# Mutating a minibinder against a Mut7-C RNAse domain-containing protein

The target was the Mut7-C RNAse domain-containing protein from Thermoprotei.

Target sequence: MKFIADSMLGDVARWLRMLGYDTLYSRSIKDHEILRIAERDDRVILTRDISLVRRARKRGLRAILIDSTEIVDVLTKISLKTGIEVKFKEKETRCPYCNTLLVIITKAEALSFVPPSVGAKYDKFWKCPKCGKIYWQGNHWRTINEIIEKVNKNVISIKSTNLRRGVRDGGGHRSQ

Starting binder sequence: QEEEKEIKEFEKRMEEKYEKEWKKIERNGNSNERAREALDFWMNFQDEYQSKWQAFRAKLAARQ

Folding the sequences together gives this model.
């Protein structure tokens, strides 16, 4: 699953990249470029602009209207509409800055780039082979994991509710 | 040695600054603010720490 985000959705693009999804984003990207690239690369368009959603659908492209500012709600909606997994996949995570697939590097290699105390404290490091940035899971990762968990709980809950409302007969739950 | 002490002082300053800033976000931020800041903190803190470390390390090497 590949995405392209409009210029207003930089935070969404960075989250999707960290979650392992190829997501194009630029602060200056124009609507006609979004449409062209989405068609060329088979990307789902993410936008706050209903006009762009309508234009995309006229061309047979998939587009999701992003109408919330809360990342939990946004990721929940994207997961419900596309079926993507919302979890951290250490071998598939992408650089939030440049969208390049990160590589796991050894502690020995990381020590060439990070202070000694970071190298002593952590055992797992990622490097972007394009921009050279190094990543590790610090204390703030507790909060990142909580957000991922909340999204998955929302997805499960909404799917449960939709199934109860949609079941007509044949051994499913009766609507009440 | 002197360089080892300077490195530890650099690390202490950087880590204390960012721990203090992060505690403020945890304490005072609503759920959505913490969500946004957590990913940006991972990106921005680690990028700044690496960049400042490389600059500091270059200054130590230049004194030899």
């Amino acid at each position: 699953m590949k995405f392209i985000a409009d210029s207003m959705l930089g935070d969404v693009a960075r989250w999707l990249r960290m979650l392992g999804y190829d997501t194009l984003y630029s602060r200056s990207i124009k609507d006609h470029e979004i449409l062209r690239i989405a068609e060329r690369d088979d990307r789902v368009i993410l936008t706050r602009d209903i006009s762009l959603v309508r234009r995309a659908r006229k061309r047979g492209l998939r587009a999701i209207l992003i109408d919330s500012t809360e990342i939990v709600d946004v990721l929940t909606k994207i997961s419900l509409k596309t079926g993507i997994e919302v979890k951290f996949k250490e071998k598939e995570t992408r650089c939030p800055y440049c969208n390049t697939l990160l590589v796991i590097i050894t502690k020995a290699e990381a020590l060439s780039f990070v202070p000694p105390s970071v190298g002593a404290k952590y055992d797992k490091f990622w490097k972007c082979p394009k921009c050279g940035k190094i990543y590790w899971q610090g204390n703030h990762w507790r909060t990142i994991n909580e957000i991922i968990e909340k999204v998955n709980k929302n997805v499960i809950s909404i799917k449960s509710t939709n199934l109860r409302r949609g079941v007509r007969d044949g051994g499913g739950h009766r609507s009440q | 040695q002197e360089e080892e002490k300077e490195i530890k002082e650099f690390e202490k300053r950087m880590e204390e600054k960012y721990e203090k800033e992060w505690k403020k976000i945890e304490r005072n931020g609503n759920s959505n603010e913490r969500a946004r800041e957590a990913l940006d903190f991972w990106m921005n803190f680690q990028d700044e720490y690496q960049s400042k470390w490389q600059a500091f390390r270059a200054k130590l090497a230049a004194r030899q």

Every structure and outcome here was computed, and none was confirmed by experiment.

## Step 1: E11K + N32S + R34A

In the starting binder, Glu11 lay against target Pro115 and hydrogen-bonded to Ser117. Binder Asn32 touched target Glu70 and bonded to the backbone of Thr69 and Ile71, while binder Arg34 grazed target Thr143.

The variant's predicted affinity was far lower than that of the start, which remained the current lead. The binder could not be placed reliably, so no contacts explained the loss.

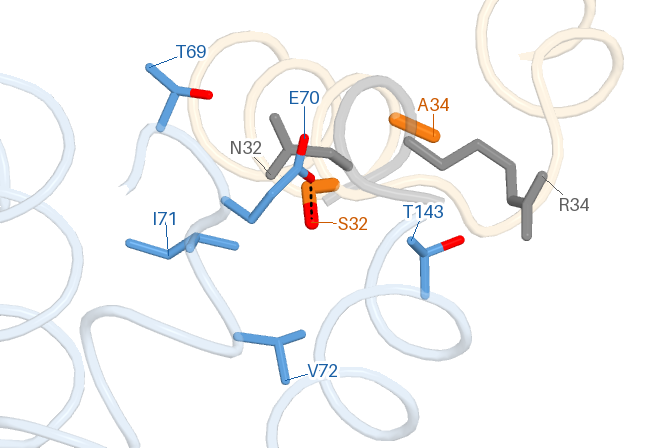
N32S and R34A beside target Thr69, Glu70, Ile71 and Thr143, with old side chains gray, new ones orange and target residues blue. Here and below, any dashes link polar atoms that lie close in one sampled model; the description keeps to bonds found in a majority of the models.

## Step 2: N32Y + A35M + L39F

On the binder's second helix, Asn32 met the target around Glu70, Ala35 touched target Ile147, and Leu39 rested against target Arg14, Trp15 and Met18.

These mutations probably made little difference to binding, as modelled, and were not kept. Tyr32 still touched Glu70 but lacked the backbone hydrogen bonds. Met35 additionally reached target Lys150, and Phe39 target Pro96 and Ile144. The extra packing may have only offset the lost bonds.

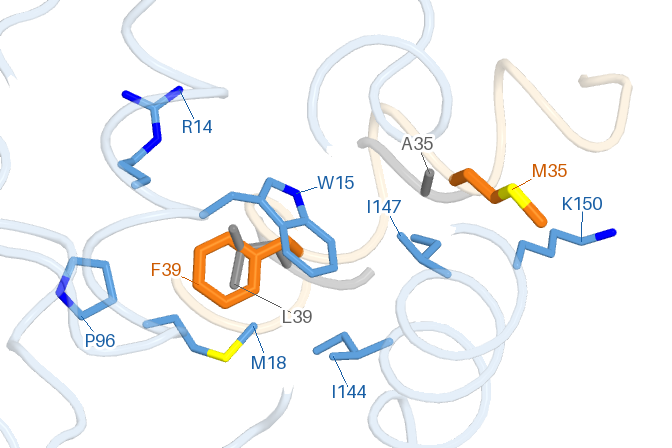
L39F and A35M with target Arg14, Trp15, Met18, Pro96, Ile144, Ile147 and Lys150.

## Step 3: E11M + R34K

Binder Glu11 hydrogen-bonded to both the side chain and backbone of target Ser117, whereas binder Arg34 only brushed target Thr143.

The computed binding call was a loss, so the current lead stood. Met11 lay along target Pro115, Pro116 and Ser117 without hydrogen bonds, and Lys34 settled against Thr143. Greasy contact may have been a poor substitute for a carboxylate's bonds, although E11M was not tested alone.

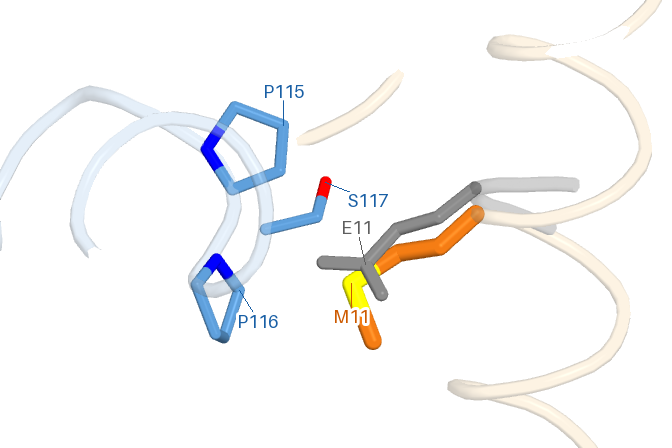
E11M with target Pro115, Pro116 and Ser117.

## Step 4: N32S + W53I

Binder Asn32 bonded to the target backbone at Thr69 and Ile71. Binder Trp53 covered target Val114, Pro115 and Pro116 and hydrogen-bonded to the Val114 backbone.

Given this pair, predicted binding dropped sharply, and the variant was discarded. No dependable complex emerged. Isoleucine lacks tryptophan's broad ring and side-chain NH donor, which may have mattered, but N32S could also have contributed.

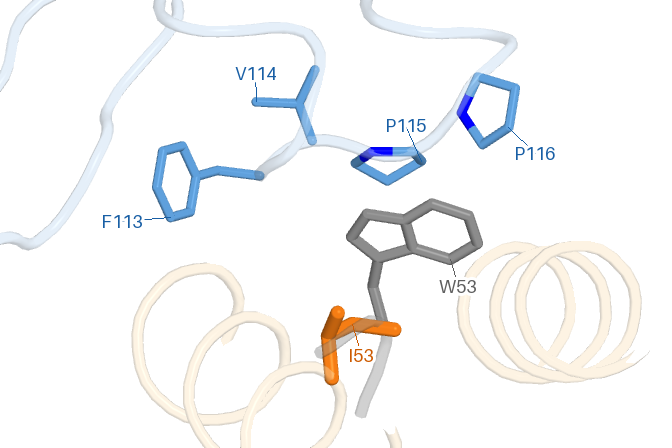
W53I with target Phe113, Val114, Pro115 and Pro116.

## Step 5: W42M + M43I

Midway along the second helix, binder Trp42 sat among target Tyr135, Trp136, His140, Trp141 and Ile144. Its neighbour Met43 touched target Arg14, Pro96 and Tyr97.

For this variant, the modelled affinity improved, and it became the current lead. Met42 fitted against target Gly138, Trp141 and Ile144, while Ile43 met Pro96, Tyr97 and Tyr135 and kept the backbone hydrogen bond to Tyr97. Flexible methionine may have suited this aromatic patch better than another bulky ring, but the credit belonged to the pair.

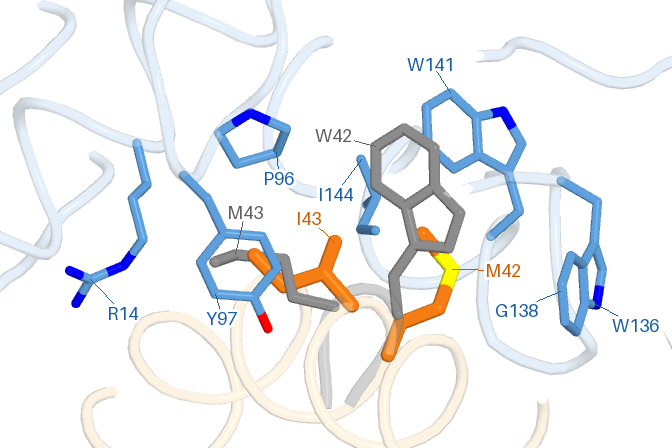
W42M and M43I with target Pro96, Tyr97, Trp136, Gly138, Trp141 and Ile144.

## Step 6: E19M + A35L + Q46N

Binder Glu19 had no lasting target contact, Ala35 touched target Ile147, and Gln46 leaned on target Trp136 while bonding to its backbone.

The variant's computed affinity fell far below that of the current lead, which was retained. Met19 stayed clear of the target, and Leu35 and Asn46 kept the old partners. Hydrogen bonds from binder Glu15 to target Ser117 and binder Ile43 to target Tyr97 disappeared, but contacts at the mutated sites did not explain so large a loss.

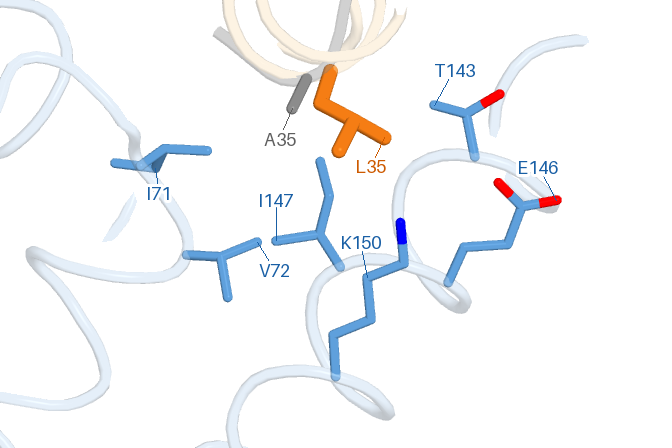
A35L with target Ile71, Val72, Thr143 and Ile147.

## Step 7: F10Y + Q46M

Binder Phe10 skimmed target Pro115, and binder Gln46 hydrogen-bonded to the backbone of target Trp136.

The pair probably impaired binding, according to the prediction, and was dropped. Tyr10 made no persistent contact, and Met46 touched target Trp136 and His140 without the backbone bond. Binder Glu11 also lost a bond to target Ser117. Removing the amide at position 46 or unsettling the first helix could each have been responsible.

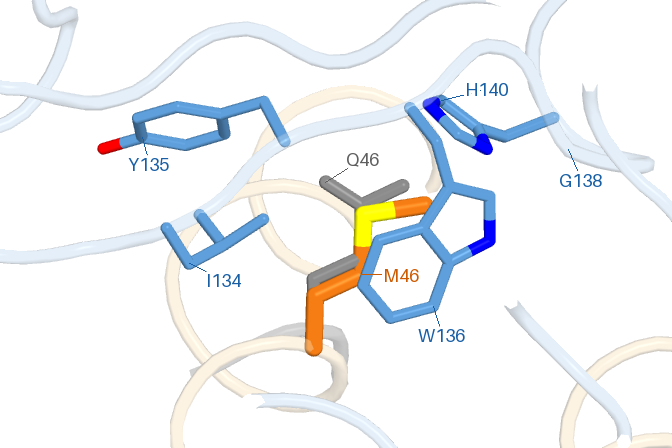
Q46M with target Tyr135, Trp136, Gly138 and His140.

## Step 8: N32P + F41H + F45S

In the current lead, Asn32 simply touched target Glu70, and neither Phe41 nor Phe45 engaged the target consistently.

The predicted binding call was a gain, and this variant became the current lead. Pro32 stayed against Glu70, His41 touched and hydrogen-bonded to target His140, and Ser45 brushed that same histidine. Binder Glu15 gained a salt bridge to target Lys121. The polar ring at 41 may have helped, as may proline, which often suits a helix's first turn, but their effects were not separated.

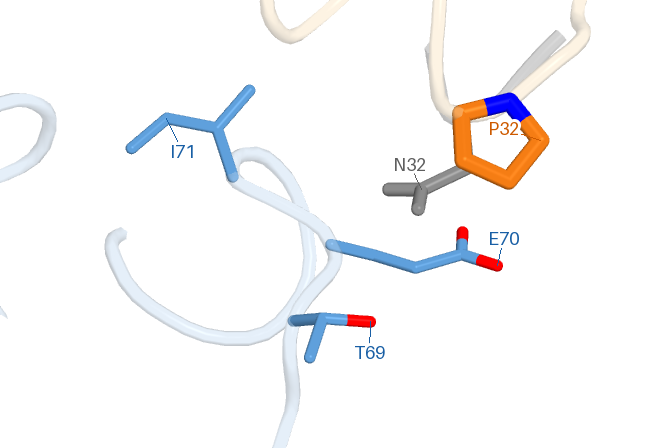
N32P with target Thr69, Glu70 and Ile71.

## Step 9: H41Y + M42Q + D47Y

Binder His41 bonded to target His140, and binder Met42 nestled against target His140, Trp141 and Ile144. Binder Asp47 touched target Tyr97 and formed a salt bridge with Lys133.

Given these mutations, modelled binding dropped steeply, and none was kept. Tyr41 and Tyr47 still touched His140 and Lys133, respectively, but the hydrogen bond and salt bridge were gone. Gln42 bonded to the target backbone at Gly138 and Trp141, which apparently did not compensate.

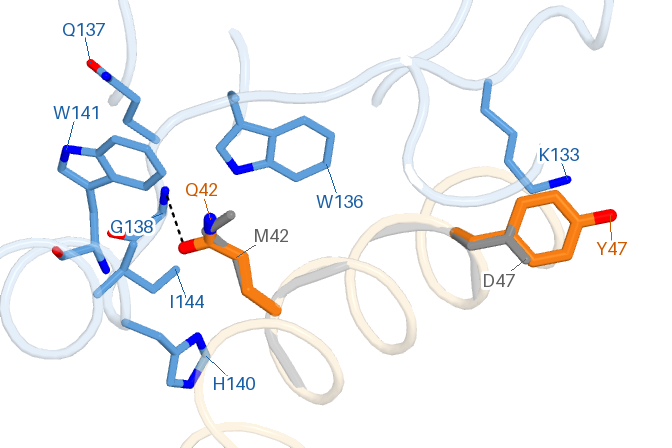
M42Q and D47Y with target Lys133, Gly138, His140, Trp141 and Ile144.

## Step 10: R27A + A38V + Q50V

Binder Arg27 had no regular target partner, and Ala38 touched target Thr143. Binder Gln50 lay against target Ile134 and Trp136, bonding to the Ile134 backbone.

For this variant, the expected affinity held roughly steady, leaving the current lead unchanged. Val38 extended its reach to target Trp15, His140 and Ile144, whereas Val50 retained only Trp136 and Ala27 remained unengaged. A gain at 38 may have balanced a loss at 50, or neither may have mattered much.

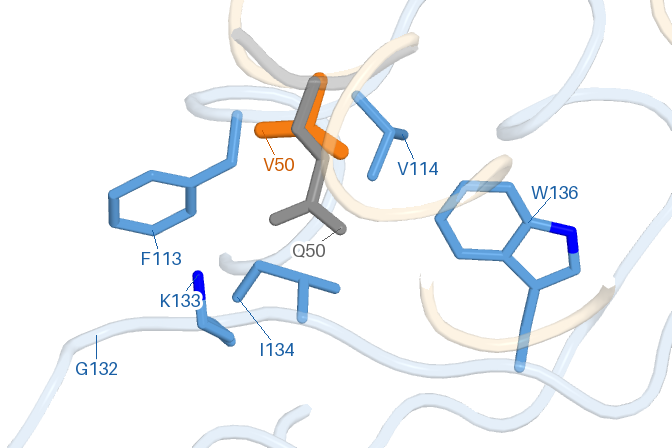
Q50V with target Phe113, Ile134 and Trp136.

## Step 11: Q1N + N44E

The binder's terminal Gln1 made no stable target contact, and its Asn44 hydrogen-bonded to target Tyr97.

Seemingly, the variant's predicted affinity was about the same as that of the current lead, and it was not adopted. Asn1 stayed free, Glu44 only grazed Tyr97, and binder Ile43 lost its backbone bond to that tyrosine. This suggested that the hydrogen bonds to Tyr97 contributed little.

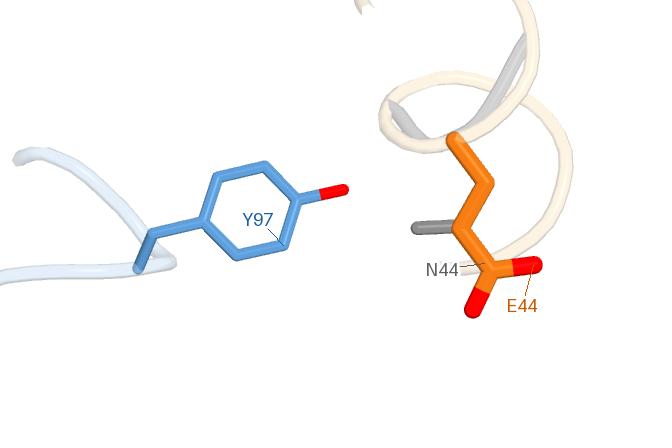
N44E with target Tyr97.

## Step 12: E15P + R34Q + R36K

Binder Glu15 bonded to target Ser117 and paired with Lys121. Binder Arg34, though near the positive target Arg142, now bonded to target Thr143 and formed a salt bridge with Glu146. Binder Arg36 lightly touched target Asp11 and Ile71.

These mutations were predicted to impair binding severely and were discarded. Pro15 merely brushed Ser117 and Gln34 disengaged, while Lys36 gained a salt bridge to Asp11 but sat near target Arg48, a like charge. The lost charge pairs and a proline inside the first helix were both plausible causes.

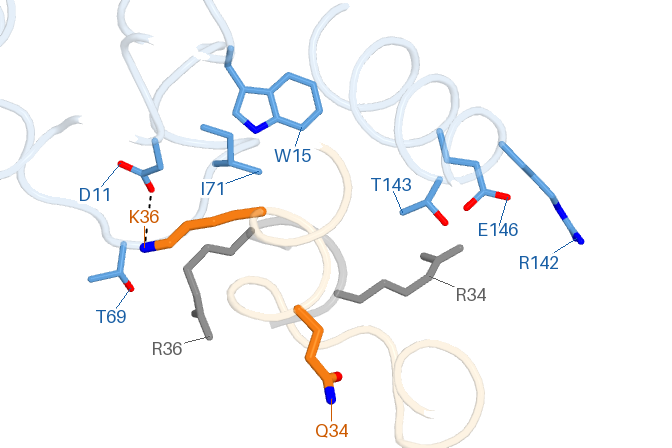
R36K and R34Q with target Asp11, Ile71, Arg142, Thr143 and Glu146.

## Step 13: W22M + K23Q

On the binder's first helix, Trp22 rested against target His140 and Thr143, while Lys23 had no sustained target contact.

The modelled binding call was a large loss, and the current lead stayed. Met22 touched target Asn139 and His140 but missed Thr143, and Gln23 found no partner. Binder Glu15 also lost its salt bridge to target Lys121. Removal of the broad indole seemed the likelier cause, though it was not isolated.

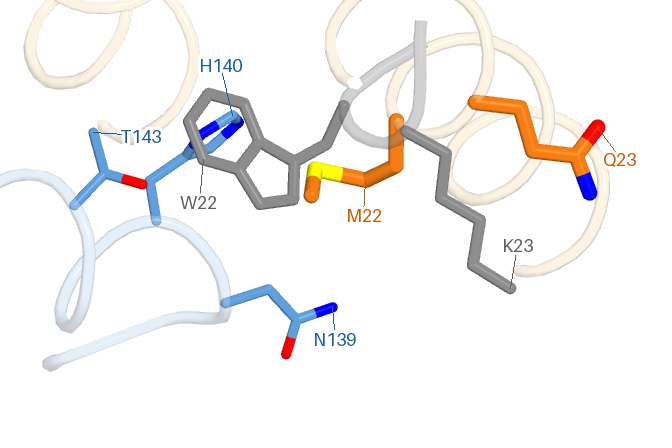
W22M and K23Q with target Asn139, His140 and Thr143.

## Step 14: W22F + L39R

Binder Trp22 spanned target His140 and Thr143, and binder Leu39 sat against target Arg14, Trp15, Met18 and Ile144.

Given this pair, computed binding dropped, and neither mutation was kept. Phe22, like methionine before it, met target Asn139 and His140 but not Thr143. Arg39 retained only Trp15 and Met18. The smaller ring may have covered too little, and a positive charge probably suited the largely hydrophobic patch beside Arg14 poorly.

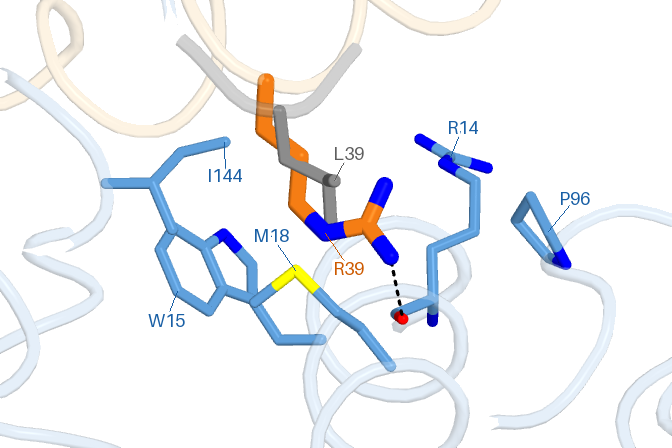
L39R with target Arg14, Trp15, Met18 and Ile144.

## Step 15: Q50V + S51T + R57K

Binder Gln50 and Arg57 hydrogen-bonded to the target backbone at Ile134 and Ser112, respectively. Binder Ser51 lacked a consistent target partner.

For this variant, predicted affinity held about steady, and the current lead was retained. Val50 exchanged the backbone bond for nonpolar contact with target Phe113 and stayed against Trp136. Lys57 preserved the Ser112 bond, and Thr51 remained free. As in step 10, the Gln50 bond appeared dispensable.

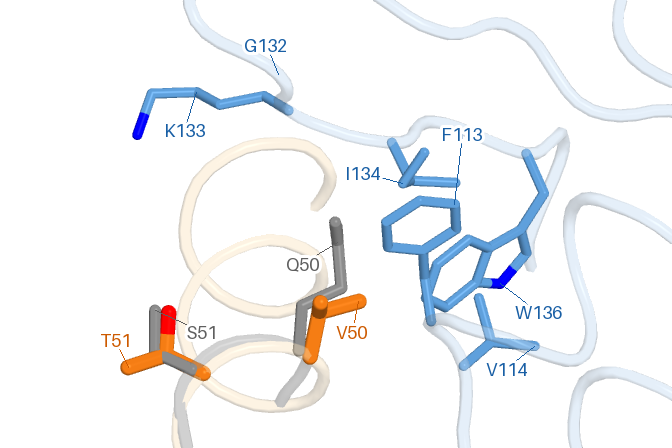
Q50V and S51T with target Phe113, Ile134 and Trp136.

## Step 16: E11Y + A35Y + Q46I

Binder Glu11 and Gln46 bonded to the target backbone at Ser117 and Trp136, respectively, and binder Ala35 touched target Ile147.

The variant's modelled affinity was far lower than that of the current lead, and it was set aside. Tyr11 lay on target Pro115 and Pro116, Tyr35 spread over target Val72, Thr143, Ile147 and Lys150, and Ile46 met target Tyr135 and Trp136. Both backbone bonds vanished, and the added packing apparently could not replace them.

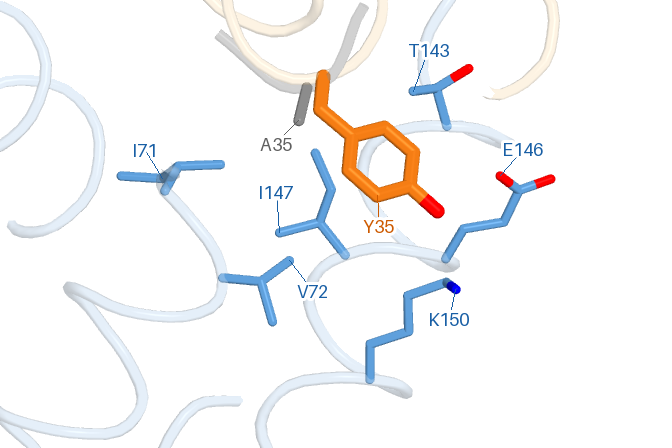
A35Y with target Val72, Thr143, Ile147 and Lys150.

## The final design and what the predictions favored

The best design came from step 8 and carried N32P + F41H + W42M + M43I + F45S. It was predicted to bind far better than the start, with a confidently modelled interface.

Final binder sequence: QEEEKEIKEFEKRMEEKYEKEWKKIERNGNSPERAREALDHMINSQDEYQSKWQAFRAKLAARQ

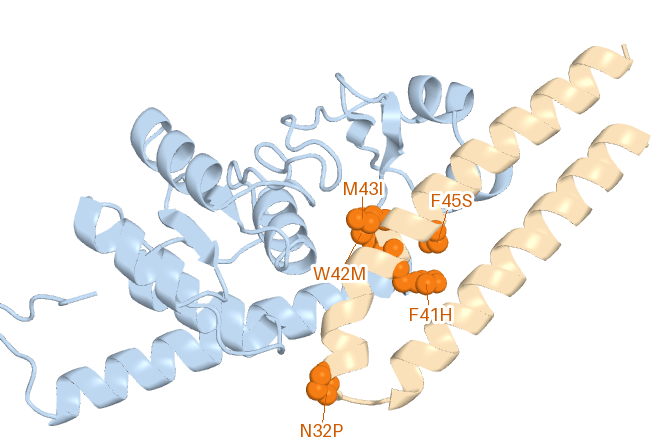
The final complex, with the target pale blue, the binder pale orange and side chains that differ from the start as orange spheres.

The predictions favored moderately sized hydrophobic side chains at the centre of the binder's second helix: Leu39 against target Trp15 and Met18, Met42 against target Trp141 and Ile144, and Ile43 against target Pro96 and Tyr97. Large aromatics flanked them, with binder Trp22 on target His140 and Thr143 and binder Trp53 on target Val114 to Pro116. Since mutations always came in groups, these preferences remained inferences.

Around that core, the favored binder offered polar partners: Glu11 for target Ser117, His41 for target His140, and Gln46 for the target Trp136 backbone. Binder Glu15, Arg34 and Asp47 complemented the charges of target Lys121, Glu146 and Lys133. Binder positions 44, 50 and 57 tolerated the substitutions tried.

Proline was accommodated at the start of the second helix, but the predictions disfavored a variant with proline inside the first. They also disfavored variants that shrank Trp22 or Trp53, put arginine at 39, shortened Gln46, or traded the polar bonds at 11, 46 or 47 for nonpolar contact.